Mutations in a minibinder designed against a DUF2513 domain-containing protein

The target is a DUF2513 domain-containing protein from Pseudoruminococcus massiliensis.

Target sequence: MKLNYDCVRDVLLKLEEILTCEYSDGTISIESINIDNLYQALSDDYSVEDIFYSAYNLEQAGFLDANFLFGDGRIVDGVIFNITYSGHQFLQQIRPKTVWDKSKSVFKNIGTISVDIIKSVTSTILTDTINHYIHLPDSSNST

Starting binder sequence: DREKRIAELERRLRYYIKLLARFNAHIAARAGAGGSRKMDEAERSFLRKLLRRIADVKEELAELQ

Folding the sequences together gives this model.
């Protein structure tokens, strides 16, 4: 099963949208979602296999707080509790379209990718993008 | 054969029990952070399916042993 990098990004963006905080009786909580709700939100764009595999890999990377139930080598159910702190950091890194489009050019040349590769490539491109804007007056001297 | 099936069921049972422990740790951590111990519908649905699978594995193991 190959990881679909666009699906990884869209899973995180959708989860940010649909995981909501509830405030009641002085208590703050985040309403969990079932993985079927995530599928329903993304099924027009991605297969169930891409969506579930993306969510599973994000959890394995420490970006989602979730439990997945396997049966016969397949995800048969799952509950997603929250996006973790590092998951939010990763999301902010992959959110900008400019960074993402540049990163995809790299991904297409690598072939098989992992969440760790997505993180590394997007981090480098984001850093280069920020340095370019910060050091525009100096960039002609630093080459 | 029977011995291979028992070993597979025991592996599945250990996996499901570990997953149940992770689920319970999540609920406990939320309560410790000032959140509610009450499960939402997604959590209840997941737990119900997990407990069903544990019960099914235990039942088949009892029949084979």
């Amino acid at each position: 099963m190959k990881l679909n990098y666009d699906c990884v990004r869209d899973v995180l963006l959708k989860l940010e949208e649909i995981l909501t905080c509830e405030y009641s009786d002085g208590t703050i909580s985040i309403e969990s979602i079932n993985i079927d709700n995530l599928y329903q939100a993304l099924s027009d764009d991605y297969s169930v296999e891409d969506i579930f595999y993306s969510a599973y890999n994000l959890e394995q990377a420490g970006f989602l707080d979730a439990n997945f139930l396997f049966g016969d080598g397949r995800i048969v159910d799952g509950v997603i509790f929250n996006i973790t702190y590092s998951g939010h950091q990763f999301l902010q890194q992959i959110r900008p379209k400019t960074v993402w489009d540049k990163s995809k050019s790299v991904f297409k040349n690598i072939g098989t990718i992992s969440v760790d590769i997505i993180k590394s490539v997007t981090s480098t491109i984001l850093t280069d993008t920020i340095n370019h804007y910060i050091h525009l007056p100096d960039s002609s001297n630093s080459t | 054969d029977r011995e291979k099936r028992i070993a597979e069921l025991e592996r599945r049972l250990r996996y499901y029990i570990k997953l149940l422990a992770r689920f319970n740790a999540h609920i406990a951590a939320r309560a410790g952070a000032g959140g509610s111990r009450k499960m939402d519908e997604a959590e209840r649905s997941f737990l119900r399916k997990l407990l069903r699978r544990i019960a099914d594995v235990k039942e088949e193991l009892a029949e084979l042993q």

All structures and outcomes described here are computed, and none rests on measurement.

The first trial changes the binder's Phe46 to Val. This second-helix residue lies against the target's strand residues Asn67, Phe68, Leu69, Asp77, Gly78 and Val79. The modelled interaction gets much weaker, and the starting design remains the current lead. No reliable binding arrangement emerges, probably because valine is too short to cover the patch that the ring spans.

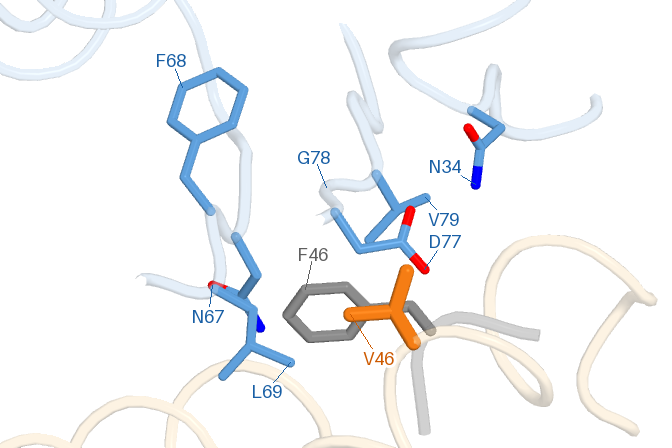
Phe46 to Val near target Asn67, Leu69 and Val79, with the old side chain gray, the new one orange and target residues blue. The close-ups each come from a single predicted structure, whose polar contacts are dashed; the text counts only contacts that most of the models share.

Trial 2 combines Lys49 to Ser with Leu50 to Val, both in the second helix. Lys49 forms a salt bridge with the target's Asp77, while Leu50 only grazes the target's Leu69. The pair is expected to help and becomes the current lead. Ser49 hydrogen bonds to Asp77 and Val50 settles against Leu69, although the binder's Tyr16 loses its hydrogen bond to the backbone of target Phe70. Shorter side chains may let the helix sit more snugly, but neither mutation can be credited alone.

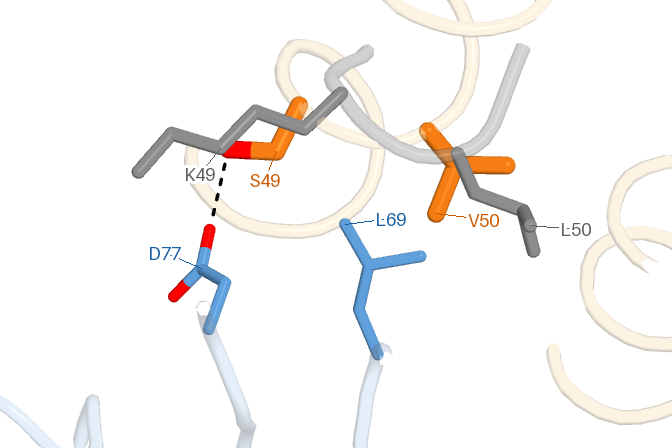
Lys49 to Ser and Leu50 to Val, with target Leu69 and Asp77.

In trial 3, Gly35 to Leu alters a binder loop position with no lasting target contact. Predicted binding is essentially unchanged, and the mutation is not kept. Leucine finds no steady partner either, which probably explains the indifference, though binder Leu19 gains contact with target Phe68.

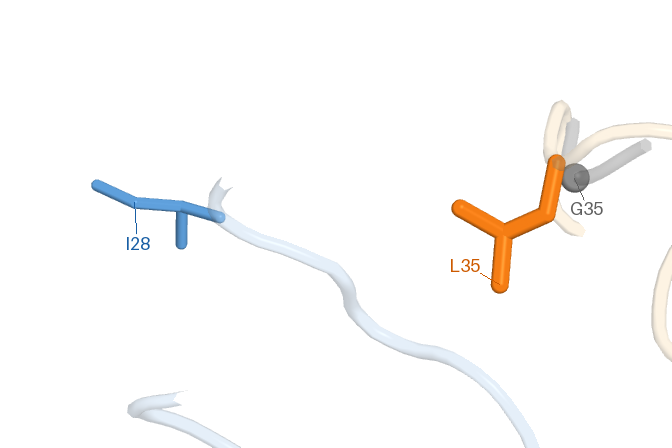
Gly35 to Leu, with target Ile28.

Trial 4 changes Ser49 to Arg, replacing the hydroxyl that bonds to target Asp77. The modelled interaction gets weaker, so serine stays. Arginine makes a salt bridge with Asp77, but the binder's Ala42, Phe46 and Val50 lose contact with target Asn34, Phe68 and Leu69, respectively. Accommodating the long side chain seems to cost more in helix packing than the charge pair returns.

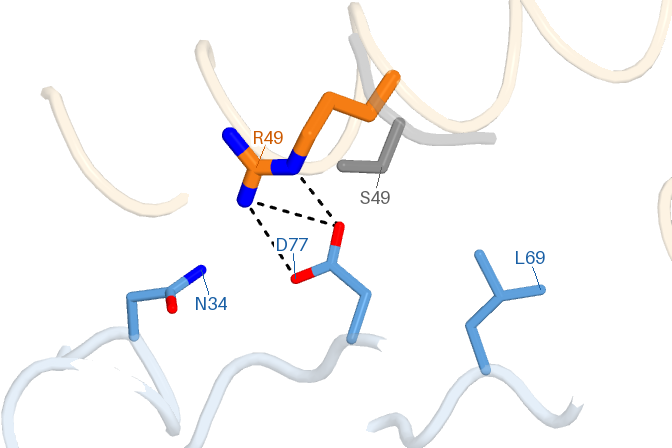
Ser49 to Arg, with target Asn34, Leu69 and Asp77.

Trial 5 substitutes Phe46 to Arg, at the ring resting on the target strands around Leu69 and Val79. This is expected to hurt badly and is discarded. The binder has no dependable placement. Arginine has the reach that valine lacks, so the site probably needs a broad nonpolar face as well as length.

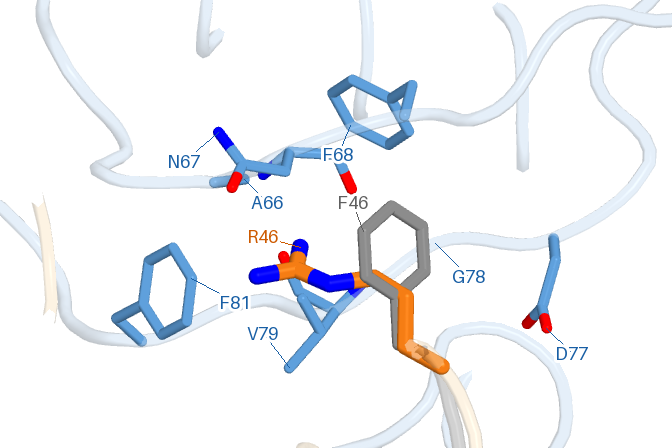
Phe46 to Arg, overlaid on the lead's pose, with target Asn67, Phe68, Asp77 and Val79.

Trial 6 pairs Phe46 to Arg with Val50 to Phe; both original residues touch target Leu69. Predicted binding falls sharply, and the pair is dropped. Again the complex is not modelled with confidence. The new ring evidently cannot make up for the lost one, but Arg46 does severe harm alone, so Phe50 cannot be judged separately.

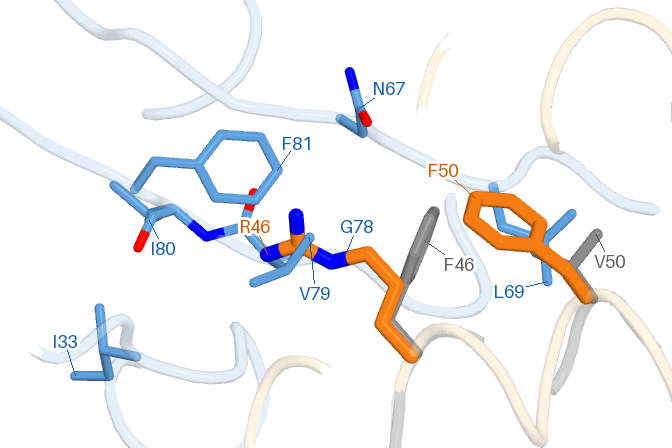
Phe46 to Arg and Val50 to Phe, overlaid on the lead's pose, with target Asn67, Leu69 and Val79.

Trial 7 makes two first-helix mutations, Tyr15 to Phe and Phe23 to Ala. Tyr15 hydrogen bonds to the backbone of target Phe70, and Phe23 rests on target Phe81. The modelled interaction is far weaker, and the current lead stands. No convincing complex forms. Losing the hydroxyl, the aromatic packing or both could be responsible.

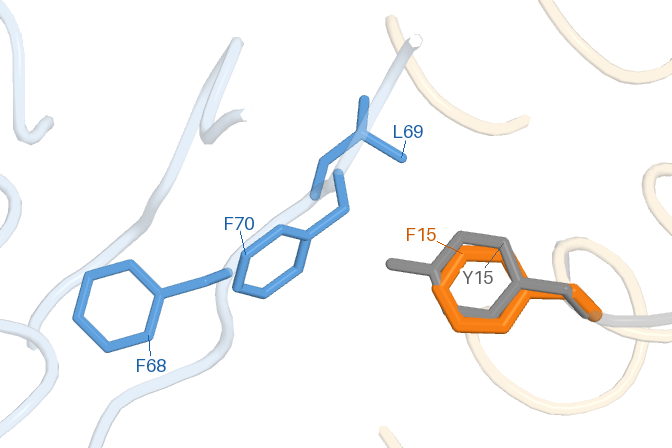
Tyr15 to Phe, overlaid on the lead's pose, with target Phe68, Leu69 and Phe70.

Trial 8 joins Asp40 to Arg with Ser49 to Lys. Asp40, in the binder's loop, touches target Glu31 and hydrogen bonds to the side chain and backbone of target Ser32; Ser49 bonds to target Asp77. Together the mutations are expected to hurt greatly, and neither is kept. Arg40 forms a salt bridge with Glu31 and a hydrogen bond with target Ser29, and Lys49 pairs with Asp77. However, position 40 and the binder's Ala42 both lose Ser32, suggesting that the new charge pairs poorly replace a close fit.

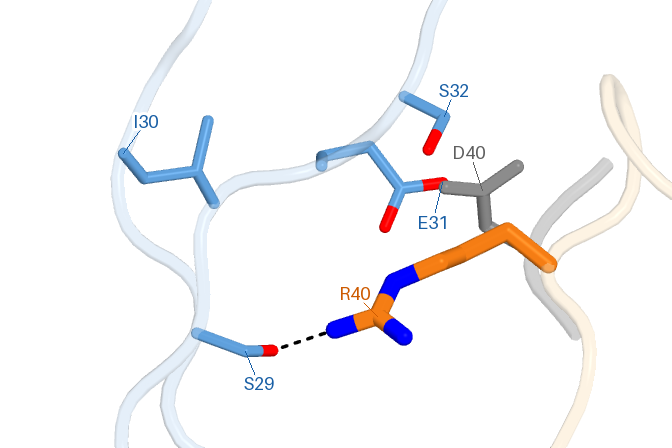
Asp40 to Arg, with target Ser29, Glu31 and Ser32.

Trial 9 tests His26 to Ala, in the first helix, where the histidine leans on target Phe81. A large loss of binding is predicted, so histidine is retained. The variant has no trustworthy pose, plausibly because a methyl group cannot replace the ring packing against Phe81.

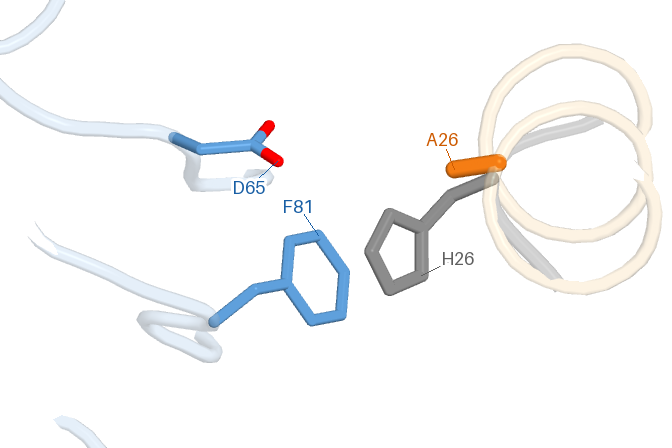
His26 to Ala, overlaid on the lead's pose, with target Asp65 and Phe81.

Trial 10 changes Asp40 to Ser, at the loop position that touches target Glu31 and bonds to Ser32. The modelled interaction holds about level, and the current lead is unchanged. Serine keeps a hydrogen bond to Ser32; the binder's Ala42 loses that residue, while its Phe23 gains target Val79. A small polar group appears sufficient here, even without a charge.

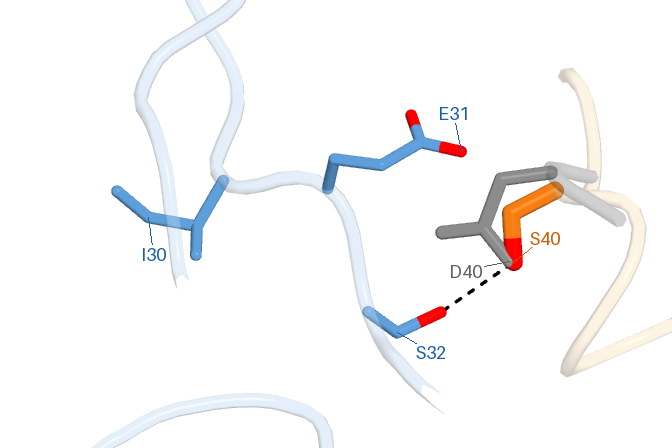
Asp40 to Ser, with target Glu31 and Ser32.

Trial 11 makes the single mutation Phe23 to Val, replacing a ring that sits on target Phe81. It is expected to hurt and is set aside. Valine only brushes target Asn67 and Phe81, and binder Glu43 loses its packing on target Ser32. Nonpolar character without the ring's reach seems inadequate.

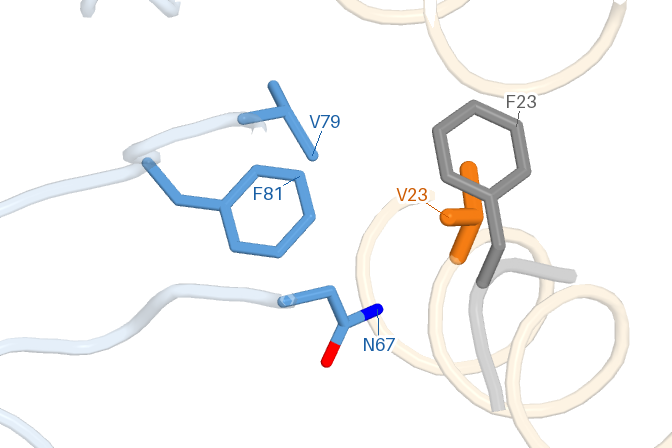
Phe23 to Val, with target Asn67, Val79 and Phe81.

Trial 12 applies Tyr15 to Phe alone, removing the hydroxyl that bonds to the backbone of target Phe70. The modelled interaction gets much weaker, and tyrosine stays. No reliable pose is found, so this mutation could by itself account for trial 7. A bulky ring may be unwelcome beside the backbone's polar groups when it cannot bond to them.

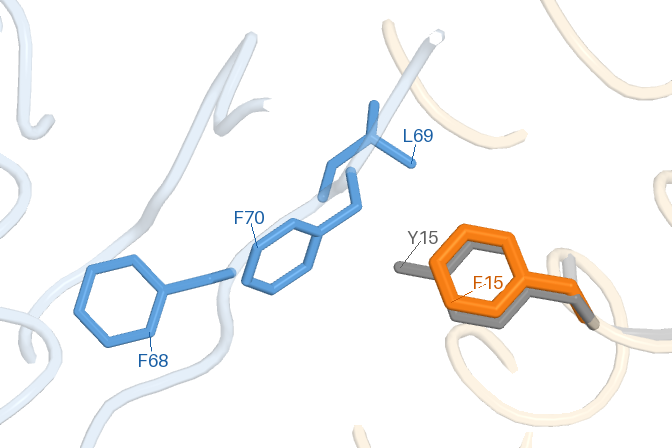
Tyr15 to Phe, overlaid on the lead's pose, with target Phe68, Leu69 and Phe70.

Trial 13 combines Tyr15 to Trp with Phe23 to Ser, replacing the partners of the target's Phe70 backbone and Phe81. Predicted binding drops steeply, and the pair is rejected. Trp15 lies against target Leu69 and Phe70, while Ser23 scarcely reaches target Asn67. The binder's Tyr16, Arg22 and His26 gain hydrogen bonds, but its Glu43 loses hold of target Ser32. The missing ring at 23 probably contributes, though tryptophan's share is unknown.

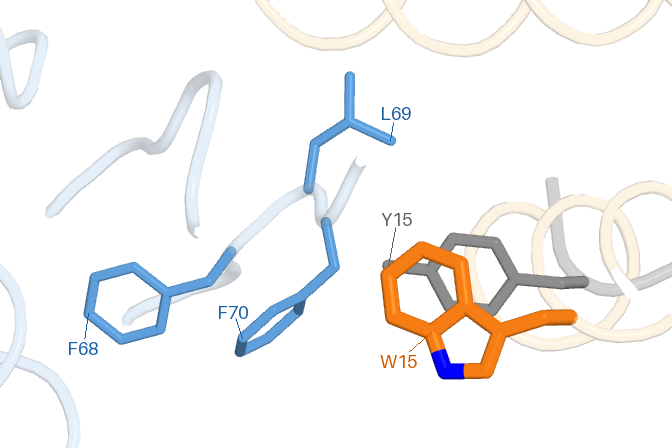
Tyr15 to Trp, with target Phe68, Leu69 and Phe70.

Trial 14 introduces Arg22 to His and Phe23 to Met in the first helix. In the current lead, Arg22 only skims target Glu59, Ala66 and Asn67, while Phe23 contacts Phe81. The combination is expected to hurt severely and is not adopted. The binder's position becomes uncertain. Flexible methionine may be a poor substitute for the ring, and histidine lacks arginine's reach toward Glu59, but these effects cannot be separated.

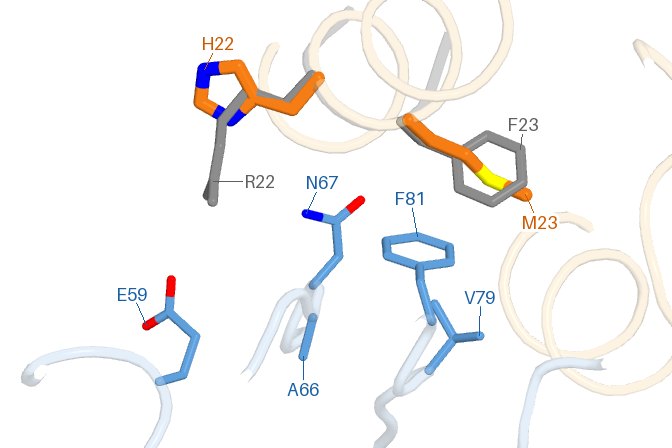
Arg22 to His and Phe23 to Met, overlaid on the lead's pose, with target Glu59, Asn67 and Phe81.

Trial 15 pairs Leu19 to Ala in the first helix with Arg53 to Gln in the second. Both original residues touch target Leu69, and Leu19 also meets Asn67. The modelled interaction weakens greatly, leaving the current lead in place. No credible arrangement is obtained. Shortening both side chains may uncover Leu69, though either mutation could dominate.

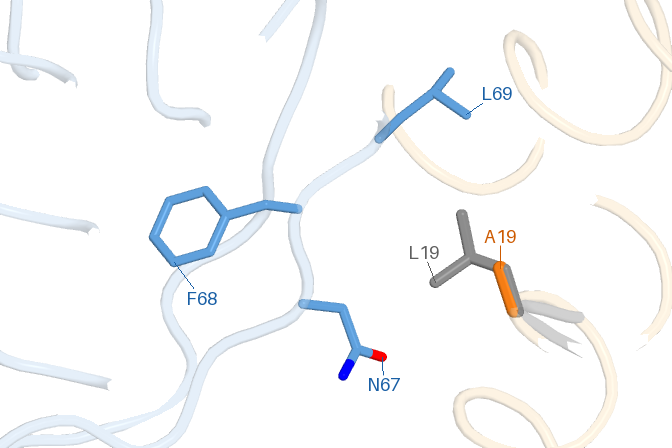
Leu19 to Ala, overlaid on the lead's pose, with target Asn67, Phe68 and Leu69.

Trial 16 changes Ala42 to Leu, where the second helix lies against target Ser32, Ile33 and Asn34. A heavy loss of affinity is predicted, and alanine stays. The complex cannot be placed confidently, most likely because this close approach leaves no room for leucine.

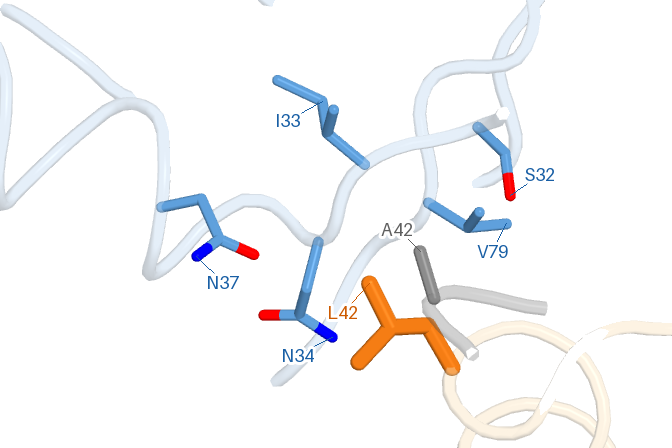
Ala42 to Leu, with target Ser32, Ile33 and Asn34.

Trial 17 makes the mutation Tyr15 to Ala, removing the side chain bonded to the backbone of target Phe70. The modelled interaction gets stronger, and this variant becomes the current lead. Ala15 makes no steady contact, but the neighboring binder residue Tyr16 regains its hydrogen bond to that backbone. One reading is that a ring at 15 is tolerable when it can bond as tyrosine does, while removing it altogether lets Tyr16 take over. The Tyr16 bond cannot be the whole explanation, since it also appears in trial 13.

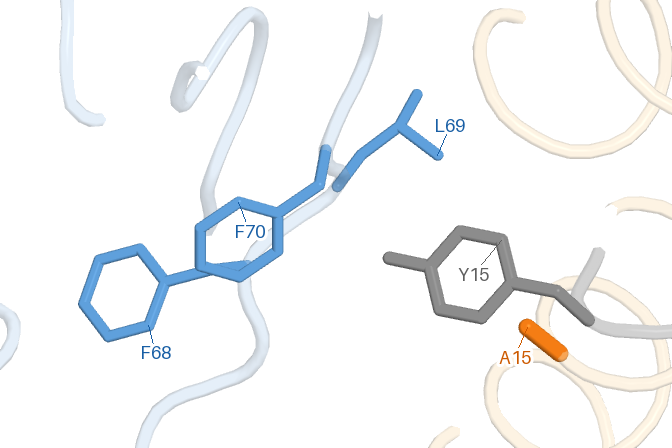
Tyr15 to Ala, with target Phe68, Leu69 and Phe70.

Trial 18 tests Val50 to Thr, at the side chain resting on target Leu69. The mutation is expected to hurt and is not carried forward. Threonine hardly touches Leu69, although binder Leu19 and Arg53 pick up target Phe68 and Val76, respectively. Because the shapes are similar, the likely cause is a hydroxyl replacing a methyl at a nonpolar contact.

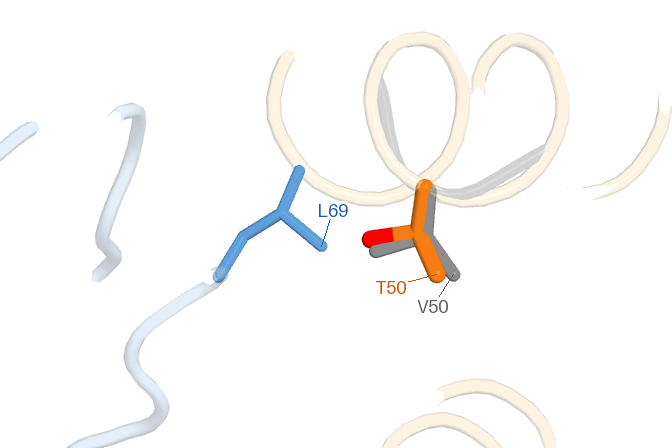
Val50 to Thr, with target Leu69.

Trial 19 changes Arg53 to Tyr, a second-helix position that also contacts target Leu69. The modelled interaction gets stronger, and the variant becomes the current lead. Tyrosine keeps Leu69 and extends onto target Val76. Its flat ring probably covers these nonpolar side chains better than a flexible, charged arginine.

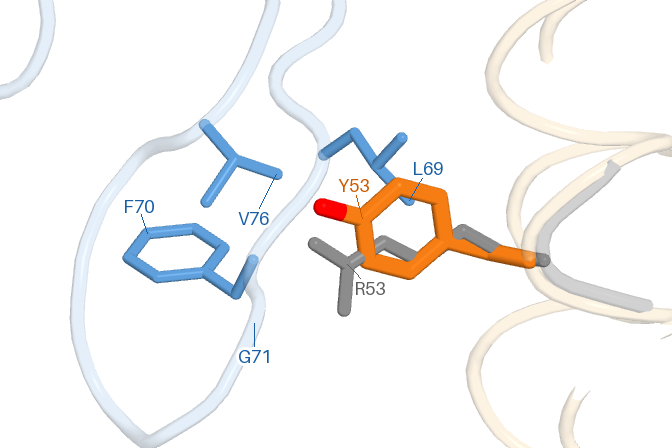
Arg53 to Tyr, with target Leu69 and Val76.

This last variant is the best design overall and is predicted to bind far more strongly than the start. It carries Tyr15 to Ala, Lys49 to Ser, Leu50 to Val and Arg53 to Tyr.

Final binder sequence: DREKRIAELERRLRAYIKLLARFNAHIAARAGAGGSRKMDEAERSFLRSVLRYIADVKEELAELQ

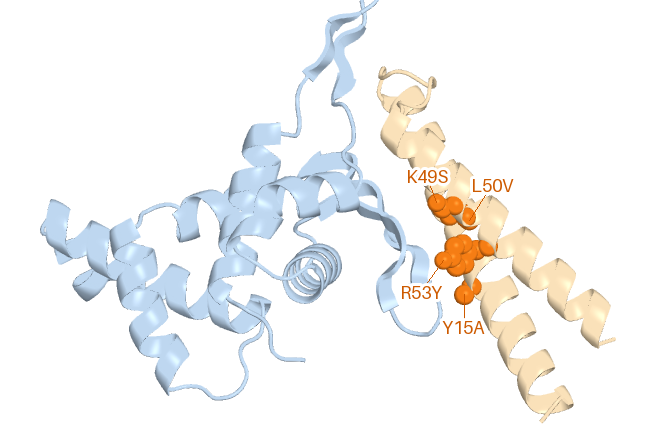
The final complex, with the target pale blue, the binder pale orange and the mutated side chains as orange spheres.

The predictions favor a binder that covers the target's strands with well-fitted, largely nonpolar side chains. Binder Phe46 spans the patch around target Leu69 and Val79, and the rings of Phe23 and His26 meet target Phe81. Target Leu69 is surrounded by the binder's Tyr16, Leu19, Val50 and Tyr53, with a nonpolar residue preferred at 50 and an aromatic one at 53. Small side chains suit the binder elsewhere: alanine at 15 and 42, serine at 49 beside target Asp77, and aspartate or serine at 40 beside target Ser32. In the final model, binder Glu43 also bonds to Ser32, and Arg12 and Arg22 form salt bridges with target Asp72 and Glu59, though none of these was tested alone.

The predictions disfavor removing the rings at binder positions 23, 26 or 46, enlarging 42, placing phenylalanine at 15, making 50 polar, or trading close packing for salt bridges from long basic side chains at 40 and 49.